# A helical minibinder for an ATP synthase subunit domain

The target is a Caloramator protein containing the N-terminal domain of the ATP synthase F1 delta/epsilon subunit. The sequence used here may represent only one domain of that protein.

Target sequence: MAFKLEIYTPEQKIFEGDVESVLLNSLSGKIQILSRHATTIVGFVPGVIEIKTNKKKIEFQVFEGILDFEKNKCKIFTSFAKLVEN

Starting 64-residue binder: MEEKKKDASKEEILEMFKEVAEKFLDKIEKAEDGDDDEESDGFNEKAIRFVLFLYYIFKFLLLQ

The site consists mostly of β-strands. It includes the target's Tyr8 and Phe77, the stretch from Thr40 to Phe44, and Gly65, Ile66, Asp68 and Glu70, with loops contributing Pro10, Glu11, Leu27 and Glu64. The binder lays two helices against this surface.

All structures and outcomes here are computed, with binding judged from modelled interfaces and never measured. Each step applies one or two mutations to the running best, initially the starting design, and is compared with it.

## The first helix and its neighbours on the strands

Step 1 puts serine in place of binder Lys10, which only grazes the target's Pro10 and Glu11. Predicted affinity is essentially unchanged, and the mutation is not kept. The serine hydrogen bonds to the backbone of both residues, but such bonds at an exposed edge may do little more than replace bonds to water.

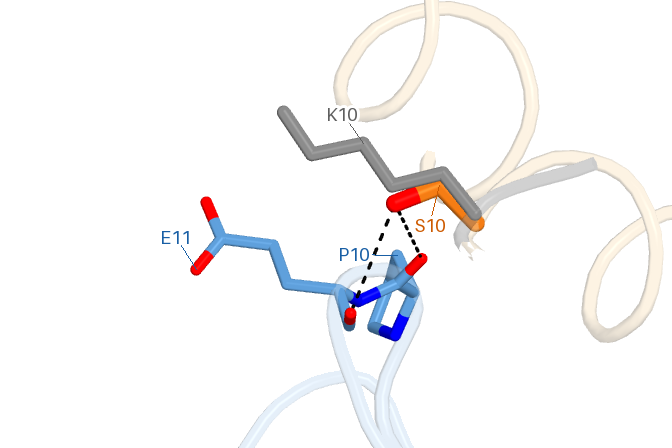
Serine in place of binder Lys10 near target Pro10 and Glu11, with the old side chain gray, the new one orange and target residues blue. The close-ups each come from a single predicted structure, whose polar contacts are dashed; only those that persist from model to model count as bonds in the text.

Step 2 combines leucine in place of Val20 with methionine in place of Phe24. The binder's valine rests on the target's Ile41, Ile66, Asp68 and Phe77, and its phenylalanine covers Ile41, Val42 and Gly43. The variant is predicted to bind far more weakly and is discarded. It has no reliable modelled placement, so there are no contacts to inspect. Both new residues are hydrophobic, which suggests a problem of shape: leucine may crowd the valine's space, or flexible methionine may replace the ring poorly.

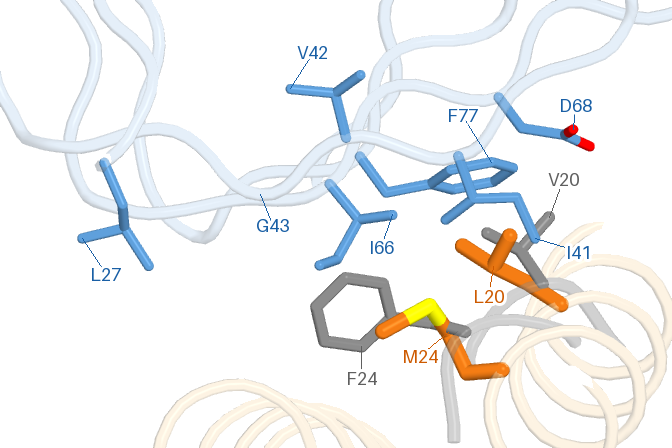
Leucine in place of binder Val20 and methionine in place of Phe24, with target Ile41, Val42, Gly43, Ile66, Asp68 and Phe77.

In step 3 the binder takes leucine in place of Ile13, which contacts the target's Tyr8, Pro10 and Gln12, and threonine in place of Phe50, which contacts Glu64 and Gly65. Predicted binding stays level, so neither is retained. The leucine trades Gln12 for Phe77, and the threonine keeps only Glu64. Binder Phe24 and Leu54 now reach the target's Ile66 and Thr78, respectively, so gains and losses may cancel.

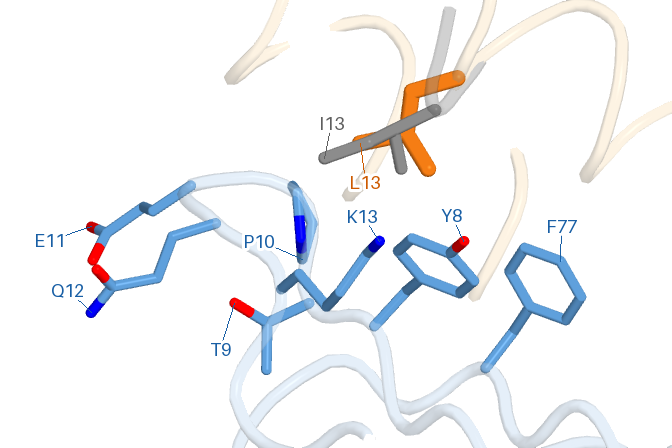
Leucine in place of binder Ile13, with target Tyr8, Pro10, Gln12 and Phe77.

Step 4 uses alanine in place of binder Val20 and glutamate in place of Phe24, the residues that together cover the target's Ile41 to Gly43, Ile66, Asp68 and Phe77. The pair is predicted to impair binding and is dropped. The binder's position becomes uncertain. Alanine could leave a gap, while glutamate would bring a charge onto a nonpolar surface.

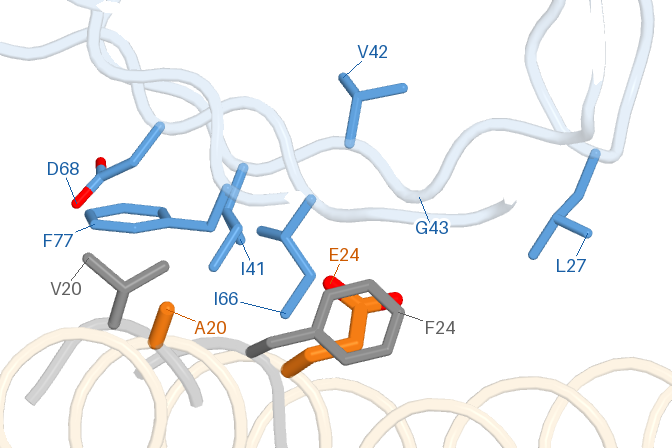
Alanine in place of binder Val20 and glutamate in place of Phe24, with target Ile41, Val42, Gly43, Ile66 and Phe77.

Step 5 pairs glutamate in place of Asp7, a binder loop residue with no consistent target contact, with leucine in place of Phe24, over the target's Ile41, Val42 and Gly43. Predicted affinity holds steady, and the running best stands. The glutamate makes no lasting contact either, while the leucine packs against Ile41, Val42 and Ile66. An aromatic ring therefore seems unnecessary at position 24.

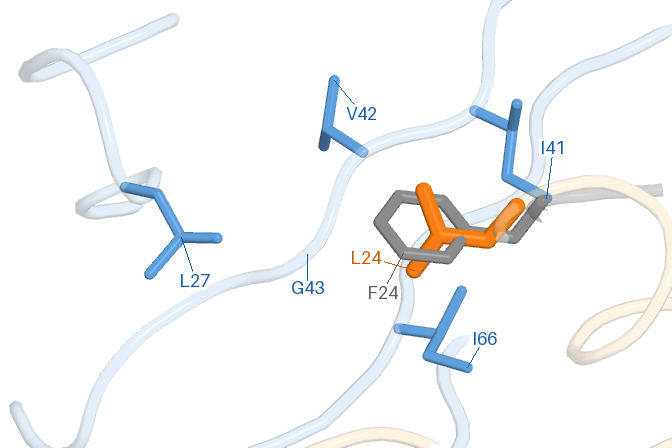
Leucine in place of binder Phe24, with target Ile41, Val42, Gly43 and Ile66.

Step 6 introduces glutamine in place of Phe24 and histidine in place of Lys27. Binder Phe24 lies along the target's Ile41 to Gly43, and Lys27 both leans on Ile41 and hydrogen bonds to its backbone. Predicted affinity decreases sharply, and both mutations are set aside. No dependable complex emerges. A polar amide may suit the patch poorly, and histidine may be too short for the backbone bond, but their effects cannot be separated.

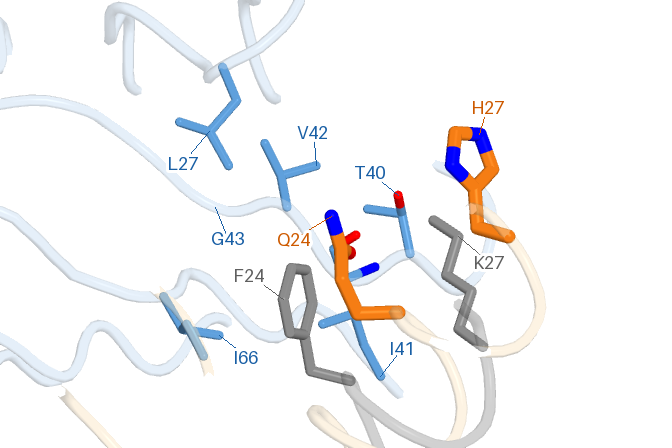
Glutamine in place of binder Phe24 and histidine in place of Lys27, with target Thr40, Ile41, Val42 and Gly43.

Step 7 tests alanine in place of binder Lys18, which has no regular target contact, with glutamate in place of Phe24 on the target's Ile41 to Gly43. This design is predicted to bind much more weakly and is not kept. Its placement is unresolved. Since Lys18 lies outside the interface, the glutamate is the likelier cause.

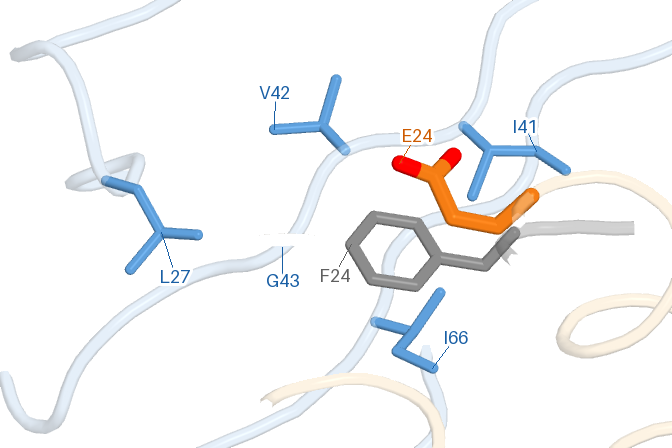
Glutamate in place of binder Phe24, with target Ile41, Val42, Gly43 and Ile66.

Step 8 has alanine in place of binder Lys10, which brushes the target's Pro10 and Glu11, alongside glutamate in place of Phe24, again over Ile41 to Gly43. The combination is predicted to impair binding severely and is dropped, with no trustworthy pose. Glutamate at position 24 now accompanies a predicted loss with three different partner mutations. The probable reason is the cost of stripping water from a carboxylate to bury it against nonpolar residues.

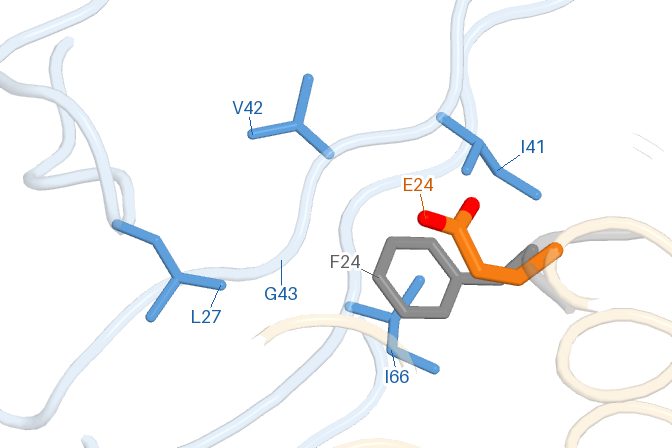
Glutamate in place of binder Phe24, facing target Ile41, Val42 and Gly43.

## The flanking loops and the acidic patch

Step 9 places threonine in place of binder Ile13, which meets the target's Tyr8, Pro10 and Gln12, and valine in place of Phe43, which meets Leu27 and Ser28. The variant is predicted to bind about as well as the running best and does not replace it. The threonine retains only Tyr8, the valine has no stable contact, and binder Leu62 picks up the target's Pro10. Both positions apparently tolerate smaller side chains.

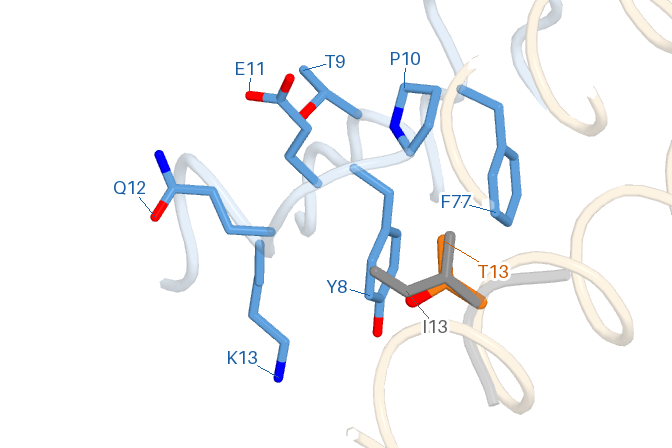
Threonine in place of binder Ile13, with target Tyr8, Pro10 and Gln12.

Step 10 brings threonine in place of Lys23 and tryptophan in place of Leu61. The binder's lysine forms salt bridges with the target's Asp68 and Glu70, and its leucine sits against Pro10. Predicted affinity decreases, so the pair is left behind. The model cannot place this binder with confidence. Lost charge pairing, a bulky indole crowding Pro10, or both could be responsible.

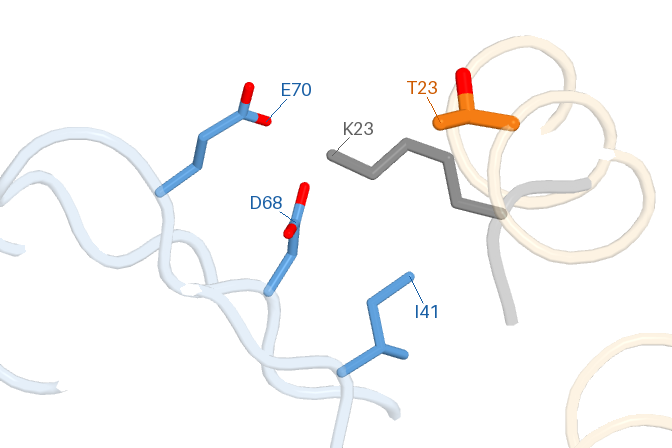
Threonine in place of binder Lys23, with target Ile41, Asp68 and Glu70.

Step 11 makes a single mutation, isoleucine in place of binder Phe50, whose ring lies against the target's Glu64 and Gly65. The variant is predicted to bind more tightly and becomes the running best. The isoleucine keeps Glu64, gives up Gly65 and reaches the target's Leu27. Binder Phe24 gains Ile66 and Leu54 gains Thr78, but both did so in step 3 without a net benefit. Isoleucine may fit best because it is more compact than phenylalanine yet offers Leu27 more nonpolar surface than threonine.

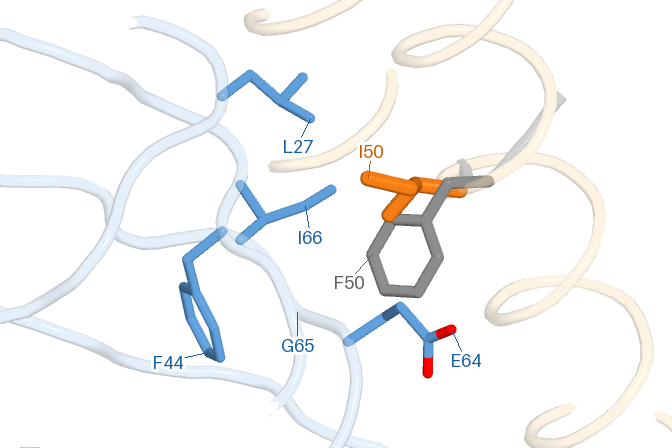
Isoleucine in place of binder Phe50, with target Leu27, Glu64 and Gly65.

Step 12 joins tyrosine in place of binder Leu14, which has no sustained target contact, to isoleucine in place of Phe43, which touches the target's Leu27 and Ser28. Predicted affinity increases, and both mutations are carried forward. The tyrosine stays out of the interface, the isoleucine keeps only Ser28, and binder Leu54 loses the target's Thr78. These contacts do not explain the gain.

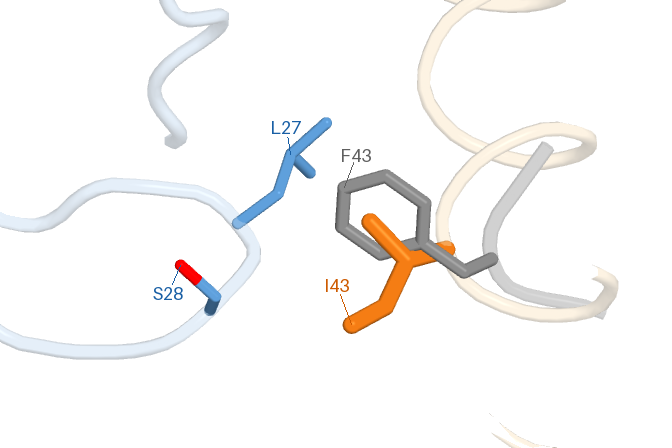
Isoleucine in place of binder Phe43, with target Leu27 and Ser28.

Step 13 tries methionine in place of Lys23 and valine in place of Phe58. Binder Lys23 now rests on the target's Ile41 as well as pairing with Asp68 and Glu70, while Phe58 spans Thr9, Pro10, Phe77 and Thr78. The variant is predicted to bind more weakly and is discarded. Methionine keeps only Ile41 and valine only Pro10, and binder Lys10 loses the target's Glu11. Binder Phe17 gains contact with the target's Tyr8 to Pro10, but this seemingly cannot offset the missing ring and salt bridges.

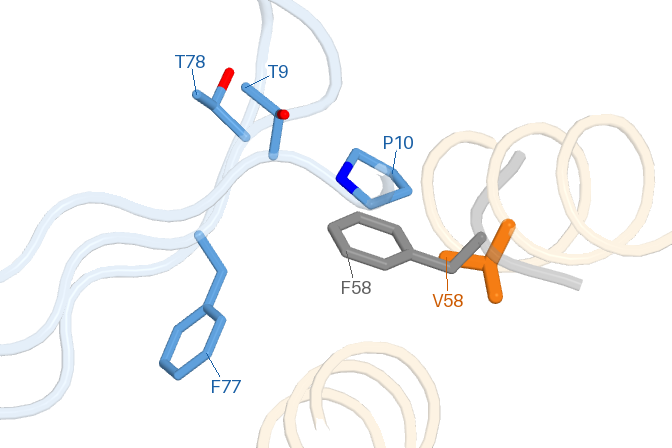
Valine in place of binder Phe58, with target Thr9, Pro10, Phe77 and Thr78.

Step 14 puts tryptophan in place of binder Asp7, which makes no persistent contact, and lysine in place of Ile13, which lies on the target's Tyr8, Pro10 and Gln12. Predicted affinity decreases steeply, and neither is kept. The tryptophan finds no steady partner. The lysine hydrogen bonds to the backbone of the target's Glu11 but abandons the isoleucine's packing, and several other contacts shift. Threonine was tolerated here despite losing packing, so the likelier fault is a long, charged side chain, although the tryptophan may contribute.

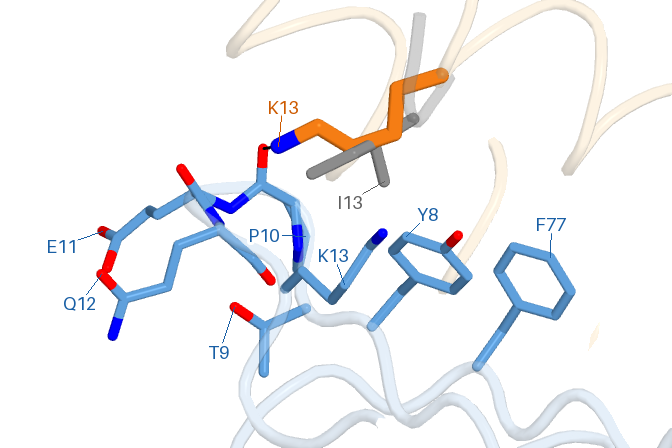
Lysine in place of binder Ile13, with target Tyr8, Pro10, Glu11 and Gln12.

## Around the target's Leu27, Glu64 and Asp68

Step 15 introduces isoleucine in place of binder Ala47, which is only just in contact with the target's Leu27. Predicted binding scarcely moves, and the alanine stays. The isoleucine packs against Leu27, and binder Phe17 reaches the target's Ile66. More contact with Leu27 is apparently not enough by itself.

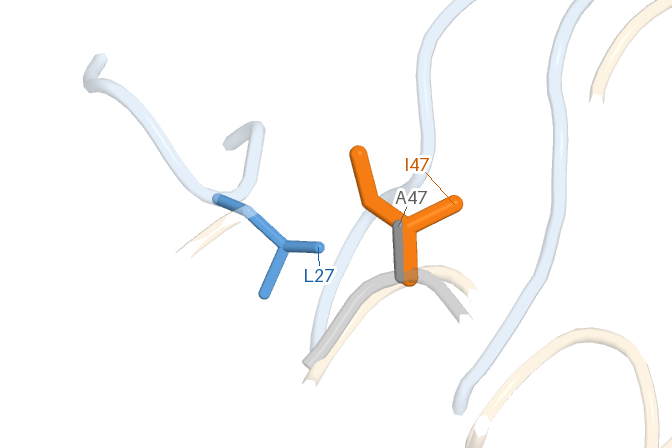
Isoleucine in place of binder Ala47, with target Leu27.

Step 16 combines threonine in place of binder Glu22, which has no regular partner on the target, with arginine in place of Phe53, which lies against the target's Glu64. The pair is predicted to improve binding, and both enter the running best. The threonine remains outside the interface, while the arginine forms a salt bridge with Glu64. Giving that carboxylate a positive partner is the plausible explanation, though removing Glu22 also makes the binder less negative, and neither mutation is tested alone.

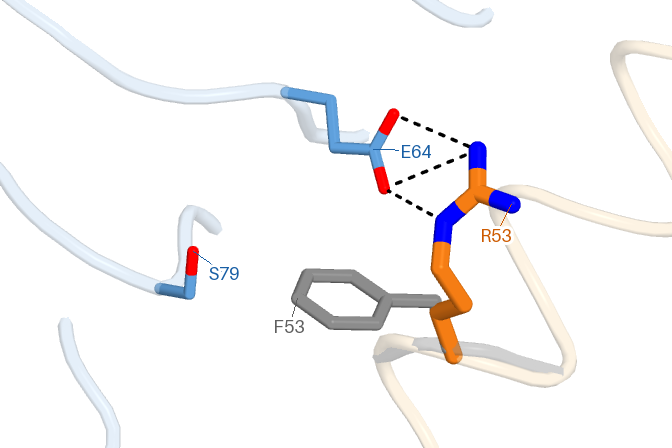
Arginine in place of binder Phe53, with target Glu64 and Ser79.

Step 17 uses tyrosine in place of binder Lys23, which touches the target's Ile41 and Asp68 and is charge paired with Asp68 and Glu70, plus valine in place of Ile43, now against Leu27 and Ser28. Predicted affinity is about the same, and the running best is unchanged. The tyrosine keeps only Ile41, the valine just skims Leu27, and binder Lys27 loses its bond to the Ile41 backbone. Binder Leu54 leaves the target's Ile66 as Phe17 reaches it, and Ile50 gains Gly65. The salt bridges thus seem dispensable here, perhaps because other packing compensates.

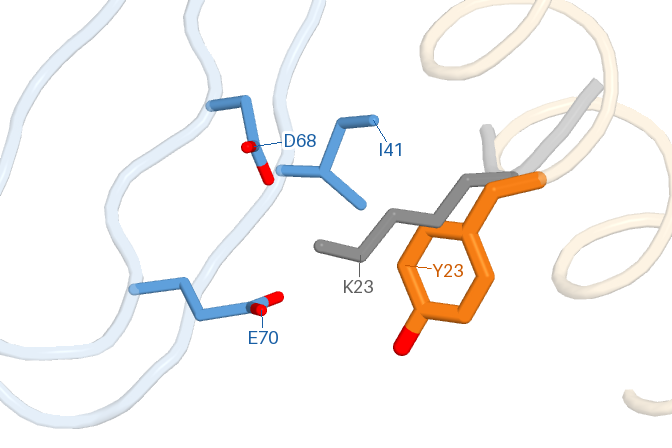
Tyrosine in place of binder Lys23, with target Ile41, Asp68 and Glu70.

Step 18 has arginine in place of binder Lys23, beside the target's Ile41, Asp68 and Glu70, and alanine in place of Leu61, on the target's Pro10. This design is predicted to bind more tightly and becomes the running best. The arginine preserves the Ile41 packing and the salt bridges, and the alanine still reaches Pro10. Binder Phe17 takes over Ile66 from Leu54, while Lys27 stops packing against Ile41. Arginine's broad guanidinium group may engage the carboxylates better, or alanine may let the helix sit closer, but the similar contacts leave this open.

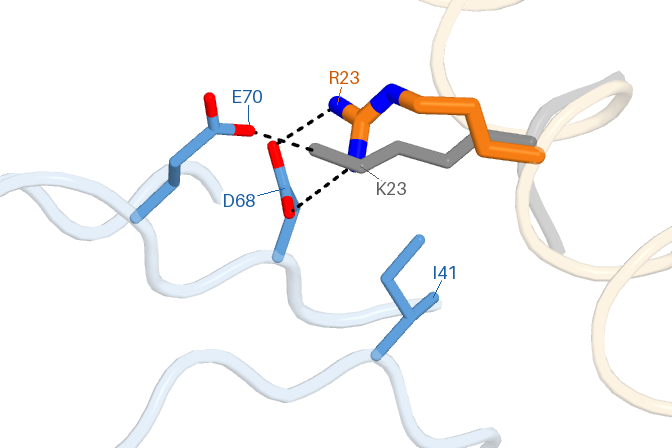
Arginine in place of binder Lys23, with target Ile41, Asp68 and Glu70.

Step 19 pairs leucine in place of binder Met16, which contacts the target's Tyr8 and Phe77, with aspartate in place of Lys46, which lightly touches Leu27. There is no clear change in predicted affinity, and neither is adopted. The leucine keeps both aromatic partners, suggesting that either nonpolar side chain serves. The aspartate rests against Leu27, and binder Ile50 gains the target's Gly65.

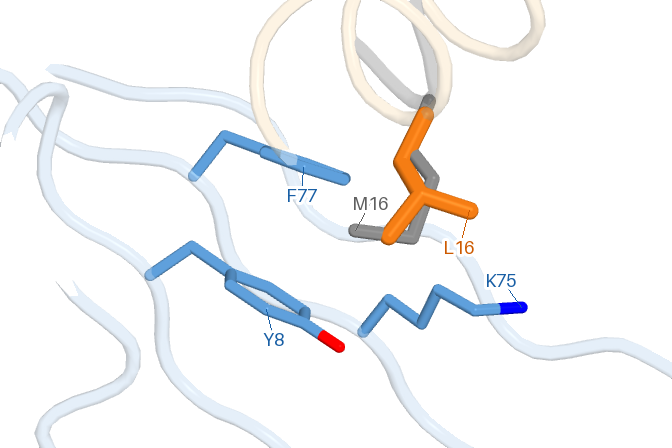
Leucine in place of binder Met16, with target Tyr8, Lys75 and Phe77.

## The interface as a whole

The best design overall comes from step 18. It carries Tyr14, Thr22, Arg23, Ile43, Ile50, Arg53 and Ala61, has a confidently modelled interface, and is predicted to bind far more tightly than the starting design.

Its sequence: MEEKKKDASKEEIYEMFKEVATRFLDKIEKAEDGDDDEESDGINEKAIRIVLRLYYIFKFALLQ

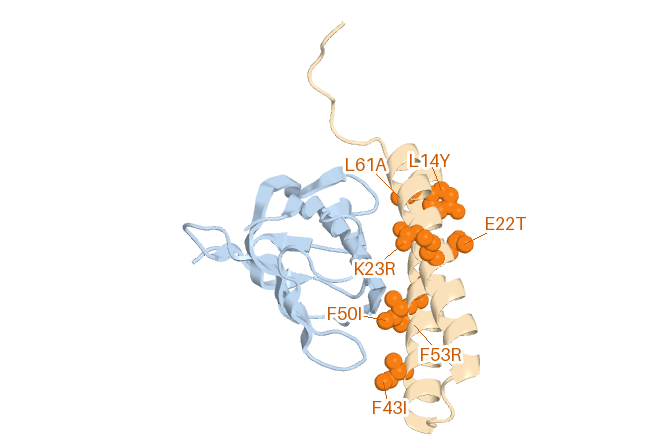
The whole final complex, with the target pale blue, the binder pale orange and side chains that differ from the start shown as orange spheres.

The predictions favor a nonpolar core, with binder Ile13, Met16, Phe17, Val20, Phe24 and Phe58 covering the target's Tyr8, Pro10, Ile41 to Gly43, Ile66 and Phe77. Position 24 accepts phenylalanine or leucine, while positions 13 and 16 also accommodate leucine. Valine at 20 and a large ring at 58 are the safer choices, although their replacements were tested only in pairs.

Around that core, the predictions favor isoleucine at binder position 50, between the target's Leu27 and Glu64, the only gain traced to a single mutation. They also favor designs with arginine at 53 facing Glu64 and arginine at 23 facing Asp68 and Glu70, although tyrosine is tolerated at 23. Binder Lys27 supplies a hydrogen bond to the target's Ile41 backbone, and alanine suffices at 61.

The clearest thing the predictions disfavor is glutamate at binder position 24. Glutamine or methionine there, lysine at 13, threonine or methionine at 23 and tryptophan at 61 also appear in designs predicted to bind more weakly, each alongside another mutation. Extra edge contacts from positions 10, 46 and 47 bring no evident predicted benefit.